Shaping a nanobody to a Synergistota endonuclease

This site on an endonuclease from Synergistota, possibly one domain of the protein, posed a mixed chemical problem. It combined hydrophobic helix side chains, the backbone groups of a short strand, and charged residues that are costly to bury without a partner. The binder was a nanobody, numbered here sequentially along its chain. All structures and changes in binding were computed, and none was checked by experiment.

Target sequence: MLIAMDPGTEKFGWAVSGDAGDLILSGVSPIGDIDEWTKAVLRGDTGFLEERAVERSAVPYSFSFPGFVIAGSGTGSSECIGRLVSSGLRVEKVPESFSTLRGRDLYWRIHPPRGFRRLVPKGLLIPPRDVDDLAAWSLILDYICSKKEVSCNKVRGGIGGIQDA

Starting nanobody: QVQLQESGGGLVQAGGSLRLSCAASGRTGGTNTMGWFRQAPGKEREFVAAIFLILDSTNYADSVKGRFTISRDNAKNTVYLQMNSLKPEDTAVYYCAAMTLSSRPSGYAYWGQGTQVTVSS

The two are predicted to dock like this:
Amino acid sequence: MLIAMDPGTEKFGWAVSGDAGDLILSGVSPIGDIDEWTKAVLRGDTGFLEERAVERSAVPYSFSFPGFVIAGSGTGSSECIGRLVSSGLRVEKVPESFSTLRGRDLYWRIHPPRGFRRLVPKGLLIPPRDVDDLAAWSLILDYICSKKEVSCNKVRGGIGGIQDA
Amino acid sequence: QVQLQESGGGLVQAGGSLRLSCAASGRTGGTNTMGWFRQAPGKEREFVAAIFLILDSTNYADSVKGRFTISRDNAKNTVYLQMNSLKPEDTAVYYCAAMTLSSRPSGYAYWGQGTQVTVSS
Repeated sequence: MLIAMDPGTEKFGWAVSGDAGDLILSGVSPIGDIDEWTKAVLRGDTGFLEERAVERSAVPYSFSFPGFVIAGSGTGSSECIGRLVSSGLRVEKVPESFSTLRGRDLYWRIHPPRGFRRLVPKGLLIPPRDVDDLAAWSLILDYICSKKEVSCNKVRGGIGGIQDA
Repeated sequence: QVQLQESGGGLVQAGGSLRLSCAASGRTGGTNTMGWFRQAPGKEREFVAAIFLILDSTNYADSVKGRFTISRDNAKNTVYLQMNSLKPEDTAVYYCAAMTLSSRPSGYAYWGQGTQVTVSS
């Protein structure tokens, strides 16, 4: 199981995936929840995480903490990462040499546009919610790409999937 | 809605091979994972193999590792299960599944009708 956080100043995105990178749970939480979120991750408190999730998979899972959290390394990340480390979490930063899938691209991959929105250029489509959770998921995908030396062209060039009929 | 149609099941002798196919149709965009499950008579449905469609990364049940291979053909919207070195304990109905994400209460799982695999001694 893999876990990532996309730190921010007001809020943070978080994601939980299987070892394959398949999303299980993700959410967007106020920055004030960081300490409780960290405790939930360390304890395997799936009830806390599921209650706060904004995306959920149908895949059955057993929570297994991998011993570390993947984190983004943006300008506002140092305080959040410091709080994770102070709470006993090991943090793995994603190398910036890999292109990050945008949370907006992932949103439309898992929630394809319908009706007239299919005609709107992708760059003009705005998701109906914040996607910081999917930005955290993109960190998991980048991590897997870097560790397995898998070609990042699939991650960078677009999101593969079964086409609409 | 996603519709799934399995094919390729049948009767085979122990040590033999079969290839299952799962053709997906309908609103297949947004599918996160596709996989195979199986159910023997009197037993609960069990996980066999899955493929994560963004990375083409795979996962297998321990009982089938090294013998079964999951793959896909994105152009045909089809997922395959190559089953080698088949054993009598592999006898089951094999179901294709496609899984999505949702904000409430959880994602959806779509299931095929199943295909019978029978491995004789």

The nanobody's CDR1 loop lay near target Arg109 and Asp164, CDR2 near Trp137 and Leu141, and CDR3 along the strand containing Arg56. Each variant was made from, and compared with, the best design so far, called the incumbent.

G30F, in CDR1, was predicted to impair binding. Binder Gly30 had shared a backbone hydrogen bond with target Arg109, whereas the phenylalanine rested on target Pro112. Binder Gly29 and Thr31 also lost their bonds to the target, although Asn32 gained one. The ring probably displaced a loop that had approached closely through its backbone.

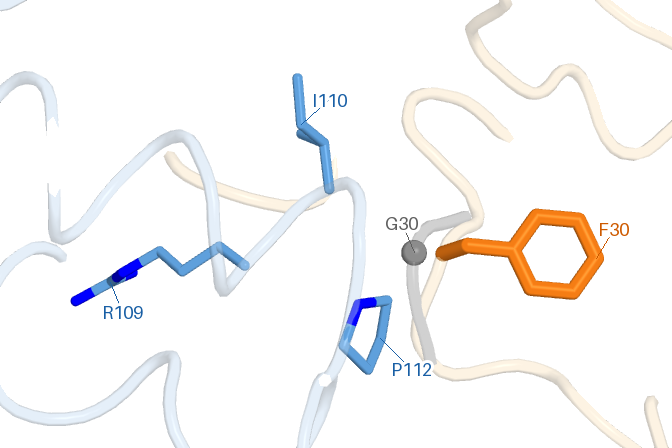
G30F near target Arg109, Ile110 and Pro112, with the old residue in gray, the new in orange and the target's in blue. Each close-up shows one of several predicted models, with close polar atoms joined by dashes; only those that persist from model to model count as bonds in the text.

Next door, G29P was expected to hurt. Binder Gly29 had hydrogen-bonded through its backbone to target Asp164, but proline only grazed target Ile110 and Pro112. Proline lacks an amide hydrogen and restricts the backbone, and either property could have disturbed the loop.

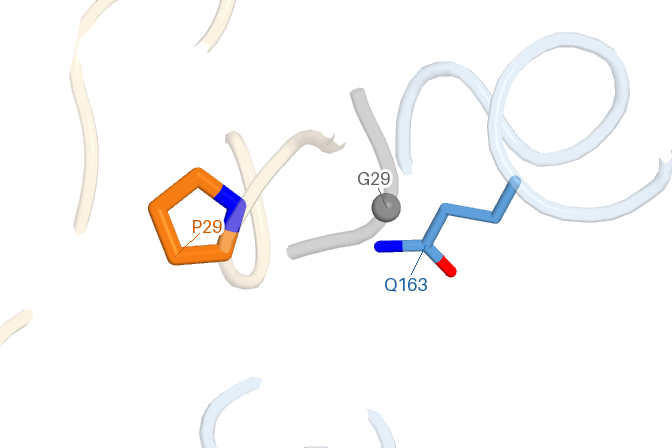
G29P near target Gln163, with the old binder overlaid on the new pose.

R27I+G29N+Y108F was predicted to bind worse. Ile27 removed a positive charge near target Arg114 but found no lasting contact. Asn29 gave up the bond to target Asp164, while Phe108 in CDR3 brushed target Ala58 as lightly as the tyrosine had. Losing the glycine was a plausible cause, though the three effects could not be separated.

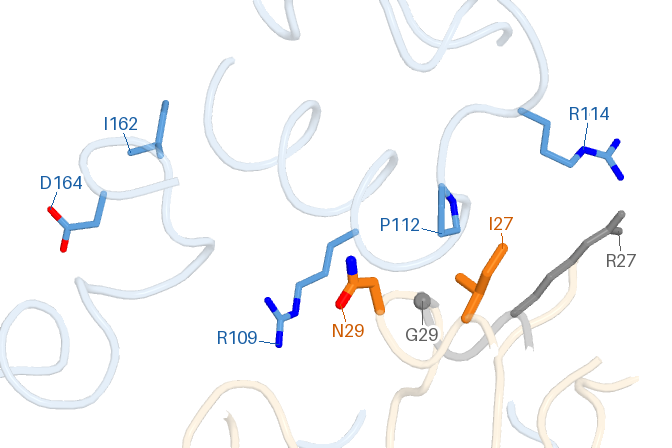
G29N and R27I with target Arg109, Pro112, Arg114, Ile162 and Asp164.

In CDR3, S102Y was expected to reduce affinity sharply. Binder Ser102 had paired its backbone with that of target Arg56. Tyrosine lost this bond and made only glancing contacts with the strand and target His111, despite new contacts from binder Arg104 and Ser106. The bulky ring may have pushed the two backbones apart.

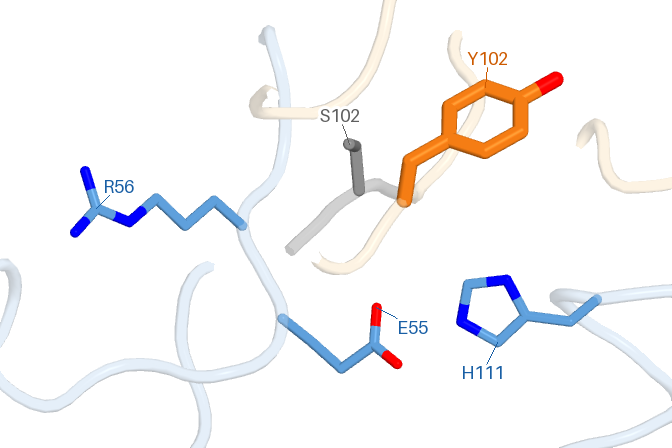
S102Y beside target Glu55, Arg56 and His111.

L101I, also in CDR3, was predicted to improve binding. Isoleucine kept the leucine's packing against target Leu23, Ser57, Ile110 and Trp137 and added Glu55. Binder Thr100 gained a backbone bond with target Ala58, Met99 packed against the same alanine, and Gly29 bonded to target Arg109. Side chains branched at the beta carbon favor an extended backbone, which may have helped CDR3 align with the strand. This variant became the incumbent.

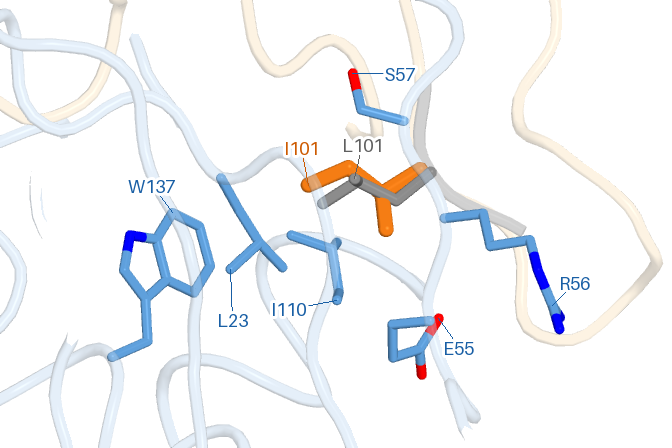
L101I among target Leu23, Glu55, Arg56, Ser57, Ile110 and Trp137.

In CDR2, S57Q was expected to leave affinity about the same. Binder Ser57 had packed on target Ala20 and bonded to its backbone. The longer glutamine kept the packing but bonded to target Lys148 instead, apparently an even exchange, and the mutation was not kept.

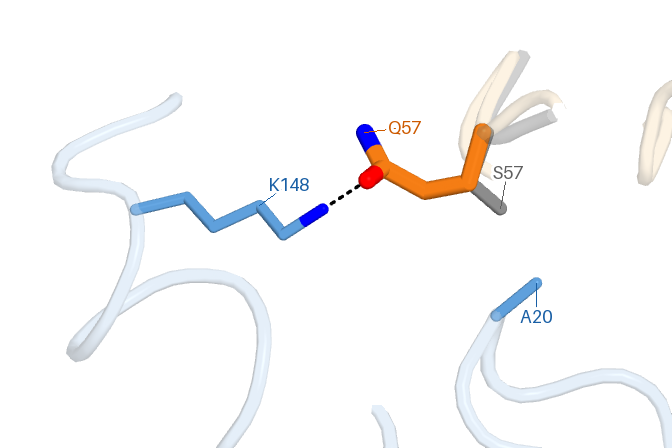
S57Q with target Ala20 and Lys148.

F52T, in the same loop, was predicted to bind far worse. Binder Phe52 had spanned target Ala20, Gly21, Asp22, Trp137 and Leu141. With threonine, the complex could not be modelled reliably, so no new contacts could be read. A small polar side chain presumably could not replace the ring's broad hydrophobic surface.

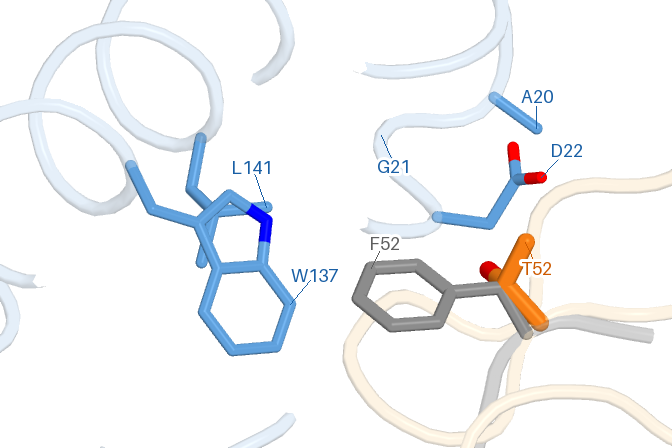
F52T with target Ala20, Gly21, Asp22, Trp137 and Leu141.

Back in CDR3, M99F was expected to help. Binder Met99 had packed on target Ala58 and Val59, and phenylalanine extended the contact to Pro60. A rigid ring likely covered this nonpolar patch better than a flexible chain, even though binder Ile101 lost touch with target Trp137. The incumbent now carried L101I+M99F.

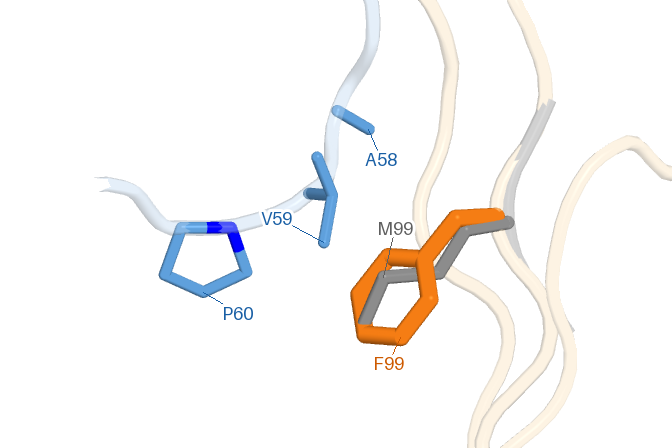
M99F beside target Ala58, Val59 and Pro60.

For S57T+S106R+A109T, predicted binding was essentially unchanged. Thr57 reproduced the serine's contacts with target Ala20, and Thr109, like the alanine before it, only skimmed target Ala58. Arg106 in CDR3 retained the serine's bond to the backbone of target Ser57, adding packing on Arg56 and Ser57 and a salt bridge with Glu50. Exposed salt bridges often repay little more than the cost of shedding water, which might explain the lack of gain. The incumbent stayed.

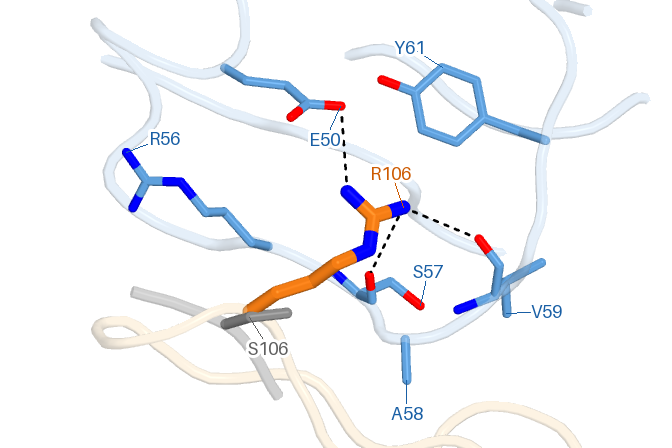
S106R with target Glu50, Arg56, Ser57, Ala58, Val59 and Tyr61.

F52V was expected to hurt badly. Valine touched target Ala20 and Asp22 but lost the ring's contacts with Gly21, Trp137 and Leu141, although binder Ile54 picked up Leu141. Being hydrophobic was apparently insufficient here without the size to span the patch.

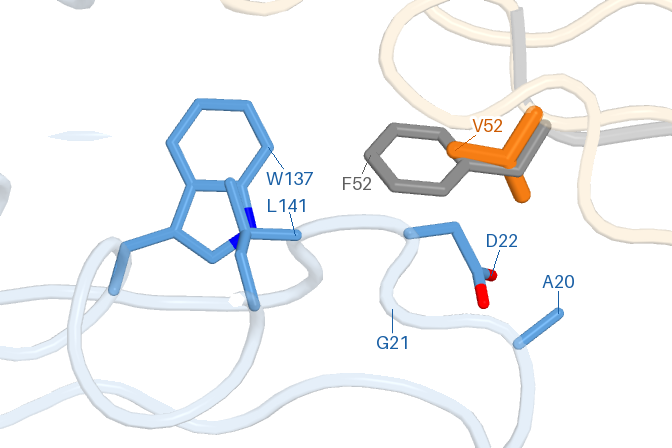
F52V with target Ala20, Gly21, Asp22, Trp137 and Leu141.

G30E+F52P+N59L was predicted to impair binding severely. Where Gly30 now made only faint contacts, glutamate packed on target Pro112 and formed a salt bridge with Arg114. Leu59 in CDR2 turned the asparagine's light touch into packing on target Asp19 and Ala20. Pro52, however, reached only target Ala20 and Asp22. The missing ring was the likeliest cause, given the single mutations there, though the others may have contributed.

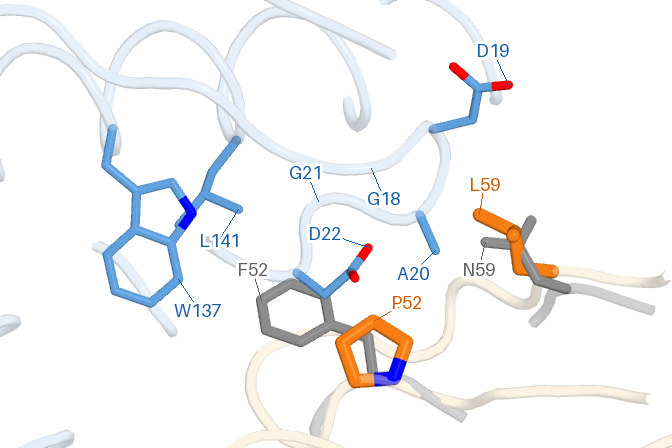
F52P and N59L near target Gly18, Asp19, Ala20, Gly21, Asp22, Trp137 and Leu141.

On its own, S57T was expected to make little difference. Threonine preserved the serine's hydroxyl, its bond to target Ala20 and its packing there. Binder Thr31 lost its bond to target Arg109, suggesting that this bond alone mattered little. The incumbent was retained.

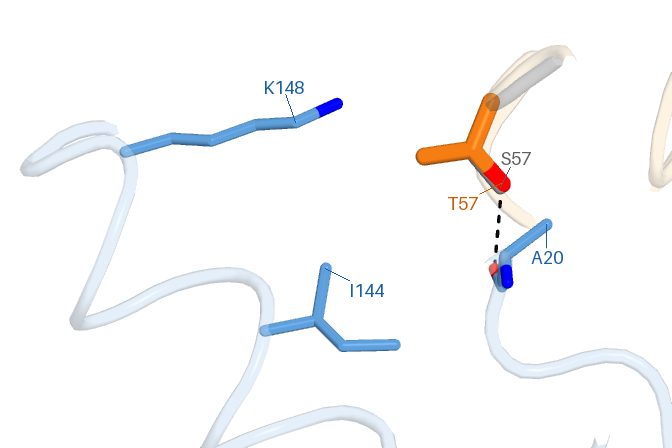
S57T near target Ala20, Ile144 and Lys148.

With F52L+L55Y+S102E, the nanobody was predicted to bind much worse. Leu52 met only target Gly21 and Asp22, again leaving Trp137 and Leu141. Tyr55 in CDR2 kept the leucine's contact with target Leu141 but exchanged Ile144 for Val155, and Glu102 preserved the backbone bond with target Arg56. The result fitted a need for the ring at position 52, without isolating it.

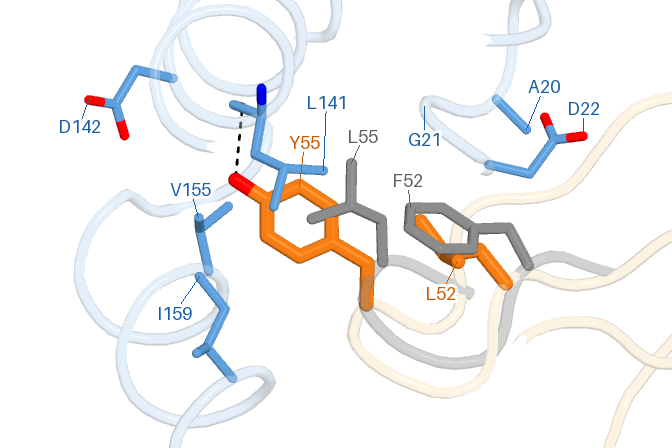
L55Y and F52L with target Ala20, Gly21, Asp22, Leu141, Asp142, Val155 and Ile159.

G29W was expected to reduce affinity. In the incumbent, binder Gly29 bonded through its backbone to both target Arg109 and Asp164. Tryptophan traded these bonds for packing on target Pro112. Three very different replacements had now lost the Asp164 bond, suggesting that the loop relied on glycine's small size or flexibility.

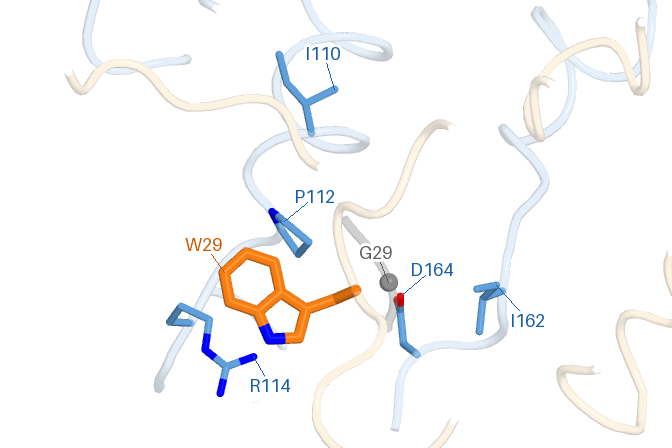
G29W near target Ile110, Pro112, Arg114, Ile162 and Asp164.

S57T+S103G+S106R was predicted to enhance affinity. Thr57 kept the contacts with target Ala20. Arg106 again bonded to target Ser57 and formed a salt bridge with Glu50, while lying against the like-charged Arg56. Gly103 in CDR3 gave up the serine's side-chain bonds to target Glu55 and His111, but its backbone now bonded to Arg56 as well as Glu55. The earlier neutral combination had carried A109T in place of S103G, hinting that glycine eased the fit against the strand, though it was never tried alone. All three mutations were kept.

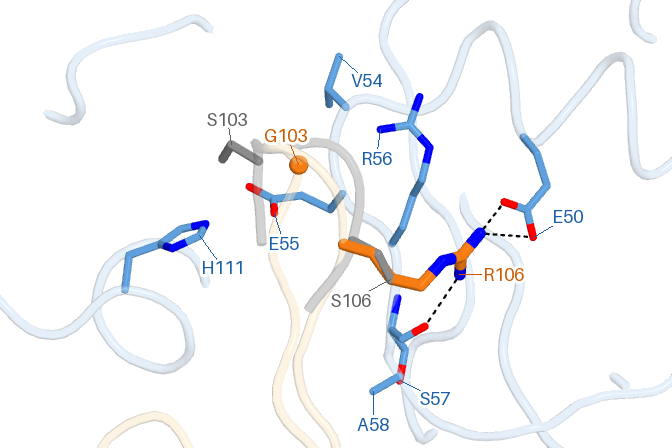
S106R and S103G with target Glu50, Val54, Glu55, Arg56, Ser57, Ala58 and His111.

The best design overall thus carried S57T+M99F+L101I+S103G+S106R and was predicted to bind far better than the starting nanobody, with a confidently modelled interface.

Final nanobody: QVQLQESGGGLVQAGGSLRLSCAASGRTGGTNTMGWFRQAPGKEREFVAAIFLILDTTNYADSVKGRFTISRDNAKNTVYLQMNSLKPEDTAVYYCAAFTISGRPRGYAYWGQGTQVTVSS

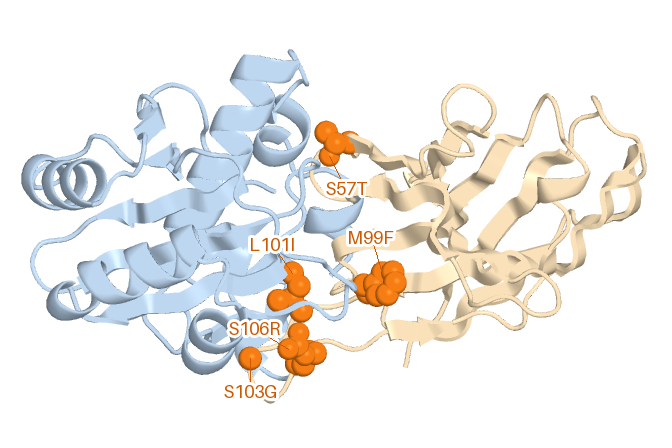
The final complex, with the target in pale blue, the binder in pale orange and the changed side chains as orange spheres.

The predictions favored a binder that combined hydrophobic packing with close backbone pairing. In CDR2, they favored Phe52 across target Ala20 to Asp22, Trp137 and Leu141. Nearby, binder Ile54 and Leu55 packed on the helices and Asp56 paired with target Lys154, though none was varied alone. Position 57 tolerated serine, threonine or glutamine. In CDR3, the predictions favored an aromatic ring at 99, beta-branched isoleucine at 101, and backbone bonds to target Glu55 through Ala58, with Gly103 and Arg106 supported only in combination. The changes to avoid were smaller, nonaromatic side chains at 52, a bulky ring at 102, and replacements for the glycines at 29 and 30.